The target is a urea amidolyase-related protein from Pseudomonadota, possibly a single domain of it. The binding site combines a helical stretch rich in leucines with neighbouring loops and strands, and the binder is an 84-residue helical minibinder. Every structure and outcome here is a computational prediction, and none comes from an experiment.

Target sequence: MIEVISATALATIQDLGRHGSLGYGVGTSGAMDTLSLQLGNLLLGNDEDAAGIEIPLFPFEVRFVEDCTFAITGAACSARLDGERLPGKWVAQARKNQVLKLSYPTTGSRAYLCLAGGVDVPQVLGSRSTQLRGAFGGWQGRALQQGGVITPVSQLLGS

Starting binder: DRAREKMRELIRAAMKIARKAREEKARNKGRLSEEDKERYRRLFRRALKEFVKVFRKYGGEEYGYNVEEMIEILEDQFEKILNQ

A model of the two together, with the target as the first chain:
């Protein structure tokens, strides 16, 4: 479980998108950089269609409510866990109450924060992606806000 | 574009190999024979090597990513799938 400390704009939950609903006037949504999202999921052993957090603006800051393994992909952010730089690591483990801060990237535009298990939000029309225009999917149909809580999908023991 | 699509295909292939290994292990009461483990290792390593080749050539390093660490992480994750 993570709590958003600061998300200045437009950070959203995205998976690979909603592709079967164009006939109903519903856009696909989904990560703008699907390669980076998929790589984060691969690094964590998640399902290929697991949702993650797409972060287009910085800084972005979360607190880990519980121990959590996470991946950062996409834009090359300066990431700090409790103020300590993560030295070029793709995957790290946070302990309960540690704070992750992502700062302006040196290259690229969007970072992806993936959580082990993927992000646990309901599917809407076959996808966990946020559709801002329609106010549905993802985290309550909207961008992440300060105080918002995001829960990873629980995994079975022995998987 | 063509390189990124190739990388997505290789990621999907690697994930399918990992999924198949998990499913076979679950069917066999949480165990794989050493022969099956080596078969899955070979398949995974081949997909990973191709992905890394494309990743190095077509812009992965422009983002400052440490490709050697990525390889280590992915191999470690796959070994956990085979043995845990």
């Amino acid at each position: 479980m993570i709590e958003v400390i600061s998300a200045t704009a437009l950070a959203t939950i995205q998976d690979l998108g909603r592709h079967g609903s164009l006939g109903y006037g519903v856009g696909t949504s989904g990560a703008m950089d699907t390669l980076s999202l998929q790589l984060g999921n691969l690094l964590l052993g998640n399902d290929e269609d697991a949702a993650g957090i797409e972060i287009p603006l910085f800084p972005f800051e979360v607190r880990f409510v519980e121990d959590c393994t996470f991946a950062i992909t996409g834009a090359a952010c300066s990431a700090r866990l409790d103020g300590e730089r993560l030295p070029g690591k793709w995957v790290a483990q946070a302990r309960k109450n540690q704070v992750l801060k992502l700062s302006y990237p040196t290259t690229g535009s969007r970072a992806y924060l993936c959580l082990a298990g993927g992000v646990d939000v309901p599917q809407v029309l076959g996808s966990r992606s946020t559709q801002l225009r329609g106010a549905f999917g993802g985290w309550q149909g909207r961008a992440l806000q300060q105080g918002g809580v995001i829960t990873p999908v629980s995994q079975l023991l022995g998987s | 574009d063509r390189a990124r699509e190739k990388m997505r295909e290789l990621i999907r292939a690697a994930m399918k190999i990992a999924r198949k290994a998990r499913e076979e292990k679950a069917r066999n009461k949480g165990r794989l024979s050493e022969e099956d483990k080596e078969r899955y290792r070979r398949l995974f390593r081949r997909a990973l090597k191709e992905f890394v080749k494309v990743f190095r050539k077509y812009g992965g390093e422009e983002y400052g990513y440490n490709v050697e660490e990525m390889i280590e992480i992915l191999e470690d994750q796959f070994e956990k799938i085979l043995n845990q």

In the starting model, the binder's first helix lies along target residues Leu35, Gln38, Leu39 and Leu42, with acidic Asp33 and Glu48 at either end. Its second helix, the following loop and its third helix gather around the target's Trp90. Mutations are always in the binder, and each trial is compared with the parent, meaning the best design so far.

## Trial 1: Glu62Ala

What is the predicted effect of Glu62Ala on binding? Neutral. Glu62 sits in a binder loop and only grazes the target's Thr107, as does the alanine that replaces it. The acidic side chain appears to contribute little here. The starting design remains the parent.

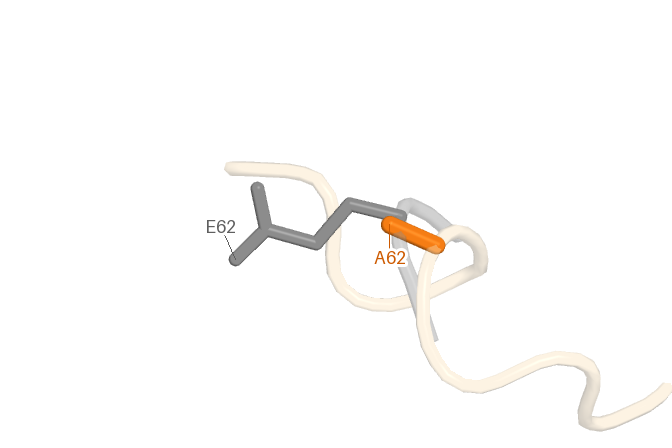
Glu62Ala, with no target residue near enough to draw; close-ups show the old side chain in gray, the new one in orange and target residues in blue. Throughout, dashed lines are the polar contacts of just the one model drawn; some don't hold up in repeat predictions, and the text doesn't count them.

## Trial 2: Arg8Ala, Phe51Glu and Tyr63His

Can Arg8Ala, Phe51Glu and Tyr63His together be regarded as beneficial? No, they are predicted to be detrimental. In the parent, Arg8 rests on the target's Leu35, Phe51 on Leu39, and Tyr63 on Ala76 and Thr107. The variant cannot be placed reliably, so its contacts are unknown. A charge beside Leu39 could be costly, but the three mutations cannot be judged separately. None is kept.

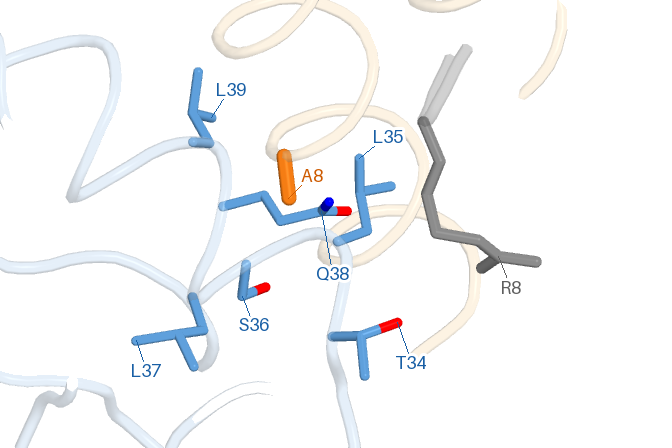
Arg8Ala near target residues Thr34, Leu35, Gln38 and Leu39, with the variant laid onto the parent's pose.

## Trial 3: Arg4Ala, Met70Tyr and Ile73Trp

Do Arg4Ala, Met70Tyr and Ile73Trp weaken or strengthen the modelled association? They weaken it greatly, leaving no dependable pose. Alanine cannot keep Arg4's salt bridge to the target's Asp33. In the third helix, Met70 fits against target Leu39 and Trp90, and Ile73 against Leu43 and Val91, where bulky, rigid rings may lack room. The parent stays.

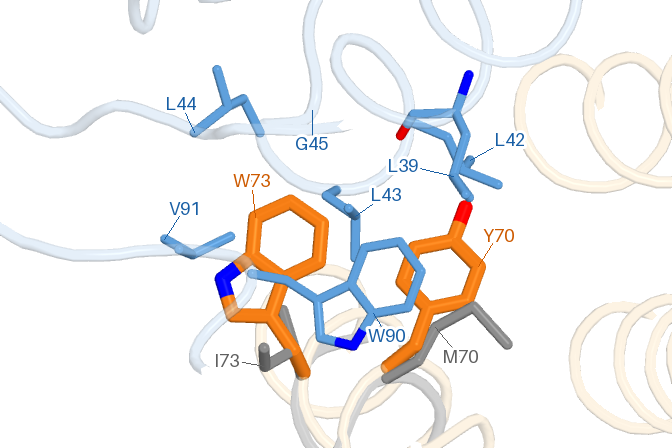
Met70Tyr and Ile73Trp near target Leu39, Leu43, Trp90 and Val91, with the variant laid onto the parent's pose.

## Trial 4: Glu69Val and Gln77Arg

If you tried Glu69Val with Gln77Arg, what would you anticipate? Essentially no change in predicted binding. Both lie in the third helix. Val69 keeps the glutamate's contact with the target's Trp90 but loses Lys89. Arg77 preserves the hydrogen bond to the target's Leu43 backbone, adds one to the Leu44 backbone and lies against Leu44 and Gly45. The extra contacts bring no net gain, and neither mutation is adopted.

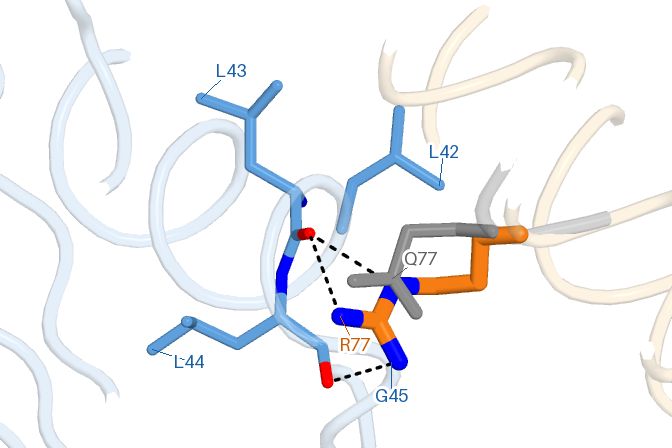
Gln77Arg beside target Leu42, Leu43, Leu44 and Gly45.

## Trial 5: Arg8Tyr and Gln77Ser

What is the computed binding outcome of Arg8Tyr with Gln77Ser? A large reduction, with no trustworthy pose. Tyrosine puts a stiff ring where flexible Arg8 lies over the target's Leu35, and serine is probably too short to reach the Leu43 backbone as Gln77 does. Either could contribute, and both are dropped.

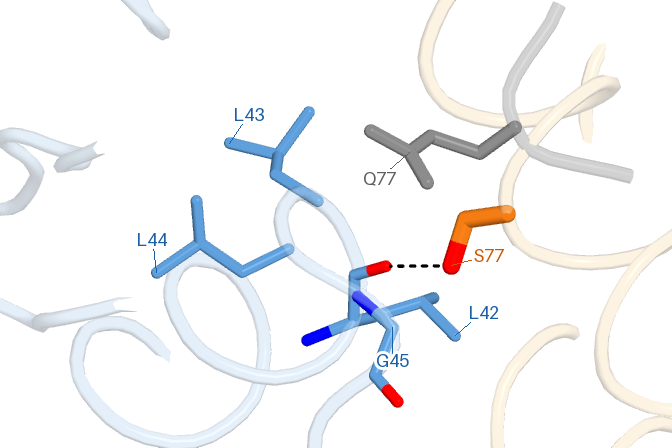
Gln77Ser with target residues Leu42 through Gly45.

## Trial 6: Arg22Glu

Compared with the parent, does Arg22Glu improve binding? No, predicted binding declines. Arg22, in the first helix, only brushes the target's Gly45, and the variant's position is uncertain, so contacts do not explain the result. One possibility is that the new negative charge is repelled by the target's Asp47 and Glu48, just along that loop. Arg22 stays.

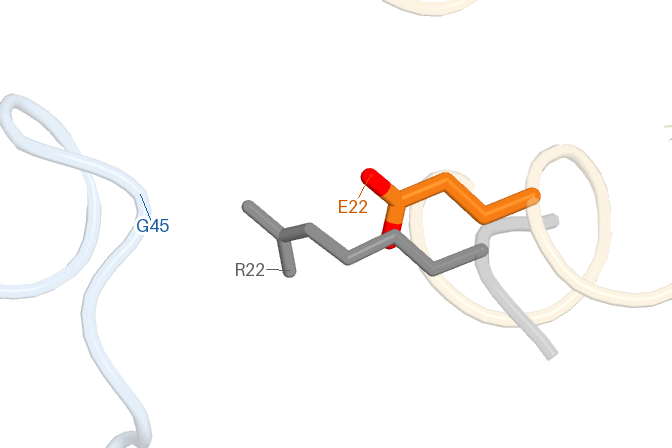
Arg22Glu near the target's Gly45.

## Trial 7: Arg8Tyr, Glu69Arg and Gln77Leu

How would you sum up the predicted effect of Arg8Tyr, Glu69Arg and Gln77Leu? Strongly negative, and the variant has no reliable placement. Arg69 brings a positive charge to where Glu69 meets the target's Lys89, while Leu77 has no side-chain group to bond with the Leu43 backbone. Arg8Tyr, facing target Leu35, is shared with trial 5, which makes it a suspect without isolating it. The parent is unchanged.

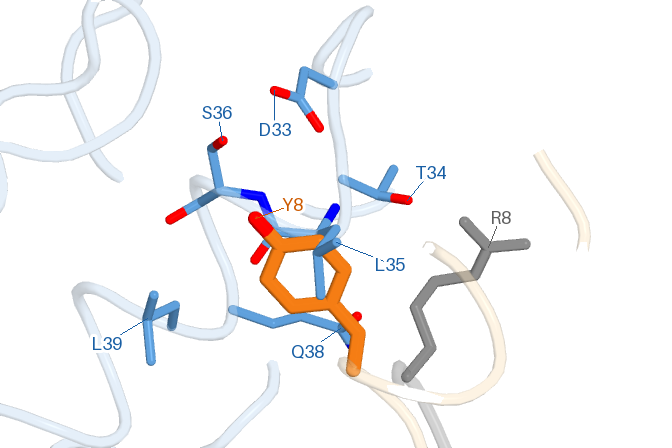
Arg8Tyr near target Asp33, Thr34, Leu35 and Gln38, with the variant laid onto the parent's pose.

## Trial 8: Arg22Lys and Gln84Val

Are Arg22Lys and Gln84Val beneficial for engaging the target? No, they are predicted to be inconsequential. Lys22 gives up the faint contact with target Gly45, and the binder's last residue has no lasting contact in either form. The binder's Tyr65 also loses its packing against target Thr73 and Gly74. Lysine retains the positive charge, which fits the electrostatic reading of trial 6. Neither mutation is carried forward.

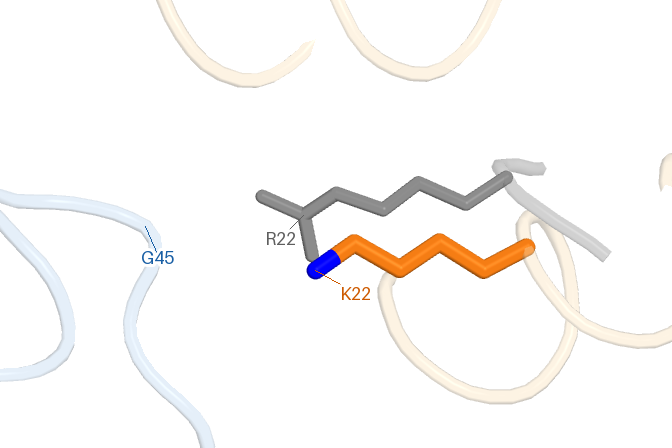
Arg22Lys near the target's Gly45.

## Trial 9: Ile11Ala and Gln77Tyr

Does the Ile11Ala and Gln77Tyr variant weaken or strengthen the association? It weakens it sharply in the prediction, and no convincing pose emerges. Ile11 reaches from the first helix to target Gln38, Leu39 and Leu42, and alanine may leave too little side chain to cover that surface. Tyr77 simultaneously puts a large ring near the target's Leu43, so the cause is unresolved. Both are discarded.

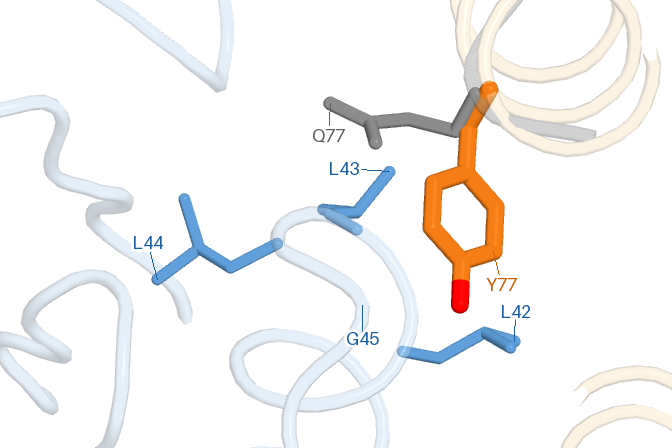
Gln77Tyr beside target Leu42, Leu43, Leu44 and Gly45.

## Trial 10: Arg4Lys, Ile11Pro and Arg12His

What would you expect from Arg4Lys, Ile11Pro and Arg12His? A steep decline in predicted binding, without a dependable pose. In the parent, these first-helix residues meet the target's Asp33, its leucine-rich stretch and Glu48, respectively. Proline lacks the backbone hydrogen that a helix needs, so it could distort this whole face, although the other mutations may contribute. The parent stands.

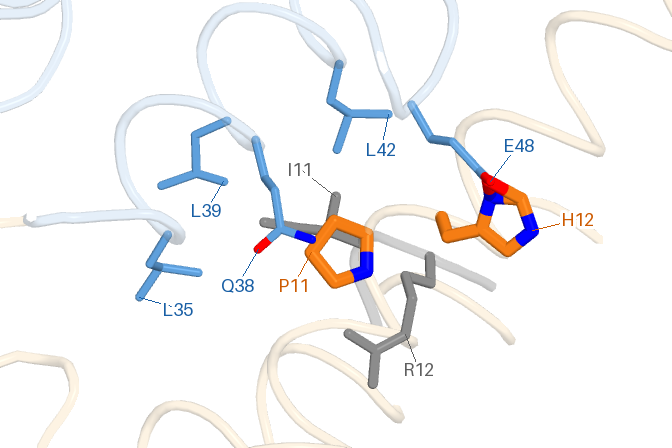
Ile11Pro and Arg12His near target Leu35, Gln38, Leu39, Leu42 and Glu48.

## Trial 11: Arg4Tyr

What is the predicted binding outcome of Arg4Tyr? An improvement. Near the start of the first helix, Arg4 forms a salt bridge with target Asp33 and leans on Leu35. Tyrosine keeps the Leu35 contact and hydrogen-bonds to Asp33 and to the backbone of Thr34 and Leu35. The binder's Arg8 gains a hydrogen bond to Thr34, while its Tyr65 loses contact with Gly74.

A ring tipped with a hydroxyl seems to suit this spot, where a hydrophobic side chain adjoins exposed polar groups. This variant becomes the parent.

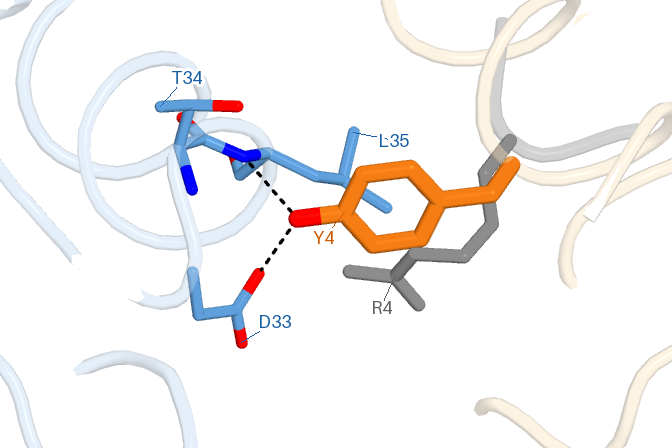
Arg4Tyr with target Asp33, Thr34 and Leu35.

## Trial 12: Ile73Asn

Does Ile73Asn bind better than the parent in the model? No, predicted binding declines. Ile73 sits against the target's Val91, whereas asparagine only skims Leu43 and Trp90. The binder's Tyr63 also loses contact with Thr107. A polar amide is probably a poor substitute for a branched hydrocarbon on this greasy patch, and Ile73 is retained.

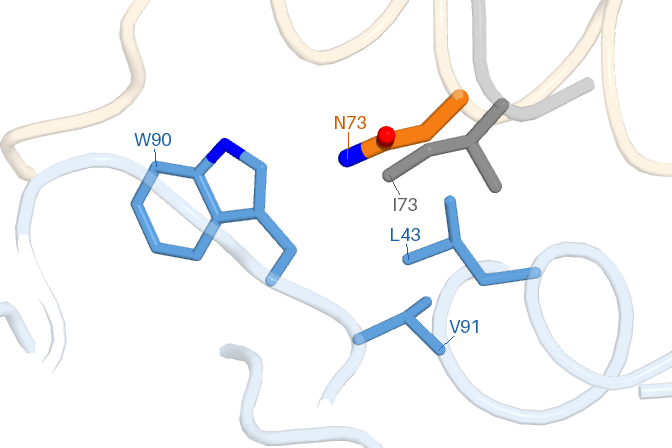
Ile73Asn near target Leu43, Trp90 and Val91.

## Trial 13: Tyr4Asn

What is the computed effect of Tyr4Asn on binding? Negative. Asparagine holds none of tyrosine's contacts with target Asp33, Thr34 and Leu35. The binder's Arg8 also loses its bond to Thr34, and Phe51 its contact with Leu39. Being able to hydrogen-bond is apparently not enough without the reach to get there. Tyr4 stays.

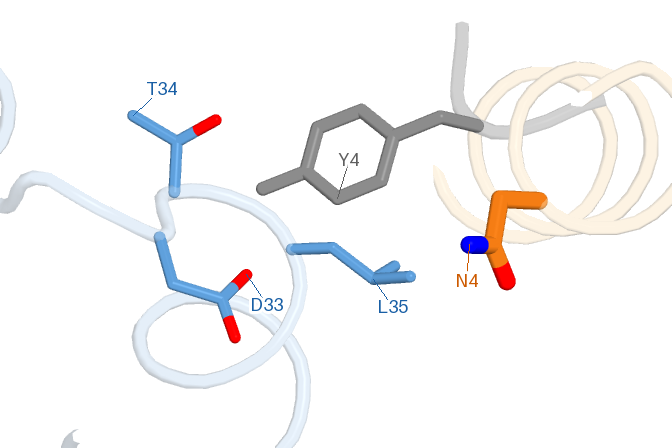
Tyr4Asn with target Asp33, Thr34 and Leu35.

## Trial 14: Gly64Asn

Can Gly64Asn be considered beneficial? No, it makes little difference to predicted binding. This loop glycine lightly touches target Ala76 and Gly88, and asparagine keeps only the Gly88 contact, while the binder's Tyr63 slips off Thr107. Asparagine can adopt many of glycine's unusual backbone angles, which may be why it is tolerated. The parent keeps Gly64.

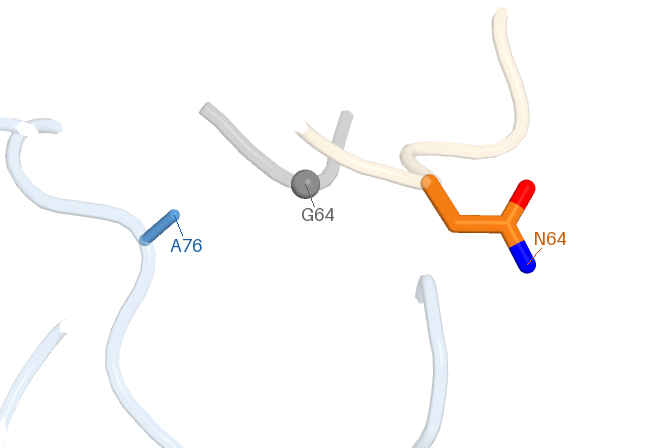
Gly64Asn near the target's Ala76.

## Trial 15: Ile11Val, Met15Phe and Tyr63Phe

Do Ile11Val, Met15Phe and Tyr63Phe weaken or strengthen the modelled association? They strengthen it greatly. Phe15 keeps methionine's contacts with target Asn41, Leu42 and Glu48 and adds Gln38. One helical turn away, the smaller Val11 retains Gln38 but lets go of Leu35, Leu39 and Leu42. In the loop, Phe63 lies on target Ala76 and Thr107, where tyrosine lay on Thr107 and Gly108. The binder's Gln77 loses its hydrogen bond to the Leu43 backbone.

The phenylalanine at 15 may offer a broader packing surface, with valine making room for it, but no mutation can be credited alone. All three enter the new parent.

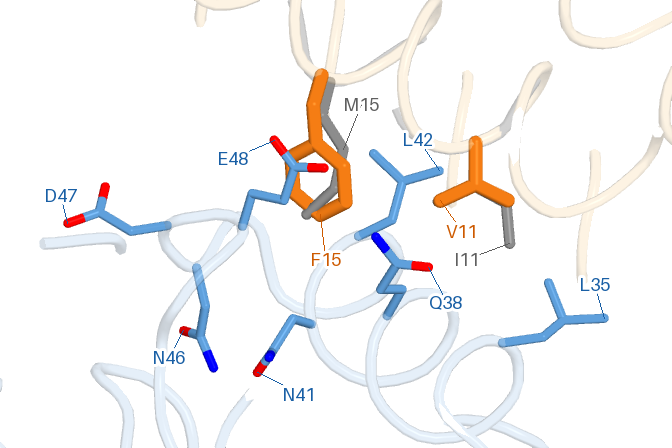
Ile11Val and Met15Phe near target Leu35, Gln38, Asn41, Leu42 and Glu48.

## Trial 16: Glu69Asp and Gln77Val

If you tried Glu69Asp with Gln77Val, what outcome would you anticipate? An improvement in predicted binding. The shorter Asp69 rests on the target's Trp90, whereas Glu69 rests on Lys89. Gln77 is only loosely in touch with target Leu42 through Gly45 in this parent, so valine sacrifices no hydrogen bond, and it remains just as peripheral. These small shifts do not clearly explain the gain. Both mutations are carried forward.

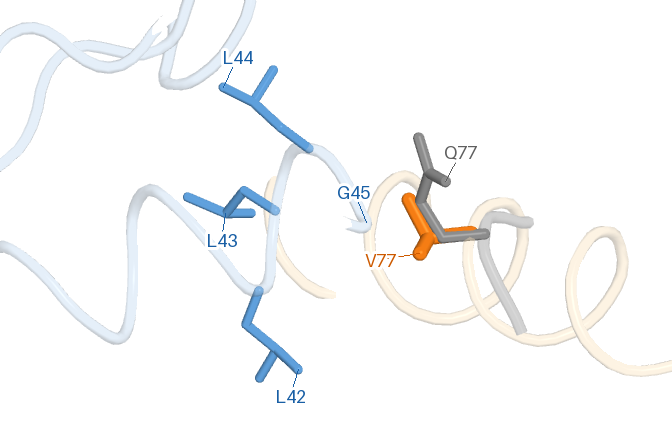
Gln77Val beside target Leu42, Leu43, Leu44 and Gly45.

## Trial 17: Tyr4Ile and Phe15Trp

What is the modelled binding outcome of Tyr4Ile with Phe15Trp? A large reduction. Isoleucine has no hydroxyl and loses all steady contact with target Asp33, Thr34 and Leu35. Trp15 keeps Asn41, Leu42 and Glu48, but trades Gln38 for Asn46 and Asp47. The binder's Arg19 gains a salt bridge to Glu48, while Tyr65 loses its bond to the Ala75 backbone.

Trial 13 suggests that losing Tyr4 is part of the cost, leaving tryptophan's share uncertain. Neither mutation is kept.

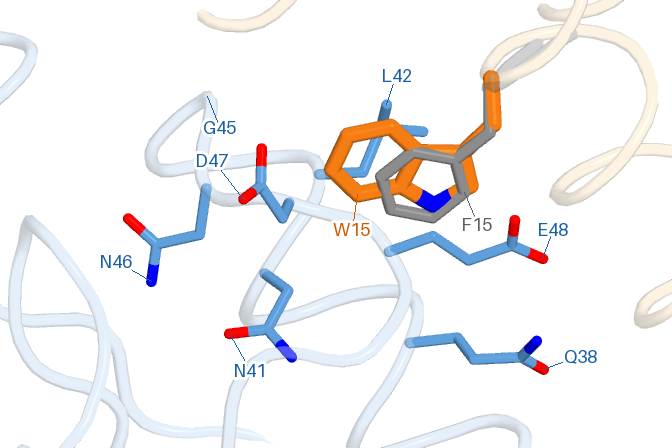
Phe15Trp near target Gln38, Asn41, Leu42, Asn46, Asp47 and Glu48.

## Trial 18: Leu43Glu and Asn66Asp

Compared with the parent, do Leu43Glu and Asn66Asp improve binding? No, predicted binding is on a par. The binder's own residue 43, in its second helix, has no stable target contact either way. Loop residue 66 bonds to the target's Gly88 and Trp90 through its backbone, which aspartate preserves while adding some packing against Gly88. That probably explains the tolerance, and the parent stays.

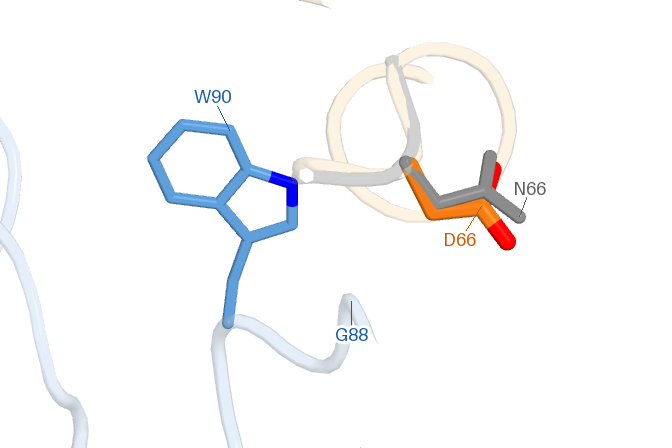
Asn66Asp with target Gly88 and Trp90.

## What the predictions favor

The best design is the one from trial 16, carrying Arg4Tyr, Ile11Val, Met15Phe, Tyr63Phe, Glu69Asp and Gln77Val. It is predicted to bind far better than the starting design, and its interface is modelled with confidence.

Final binder: DRAYEKMRELVRAAFKIARKAREEKARNKGRLSEEDKERYRRLFRRALKEFVKVFRKYGGEEFGYNVEDMIEILEDVFEKILNQ

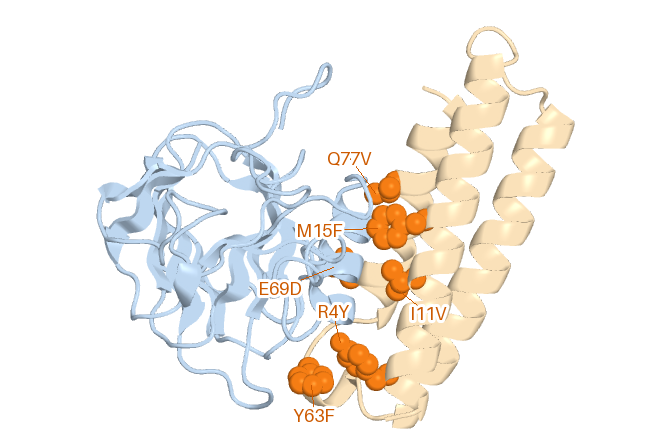
The final complex, with the target in pale blue, the binder in pale orange and side chains that differ from the start as orange spheres.

On the binder's first helix, the predictions favor tyrosine at 4, long enough to cover the target's Leu35 while hydrogen-bonding to Asp33 and the nearby backbone. Arg8 adds a bond to target Thr34, and Met7 and Ala14 rest on Leu35 and Leu42. Valine at 11 and phenylalanine at 15 cover target Gln38 through Glu48, and are favored as a set with phenylalanine at 63 against Ala76 and Thr107.

The target's Leu39, Leu42, Leu43, Trp90 and Val91 are met by hydrophobic binder residues Phe51, Phe55, Met70, Ile73 and Leu74. The binder loop adds Tyr65 against Trp90 and backbone hydrogen bonds from residue 66. Asp69 and Val77 are favored as a pair, while positions 62, 64 and 66 tolerate the substitutions tried.

Single mutations argue against asparagine at 4 or 73 and glutamate at 22. Combined mutations suggest, less certainly, avoiding the replacement of Arg8, alanine or proline at 11, a charge at 51, and bulky rings at 70 and 73.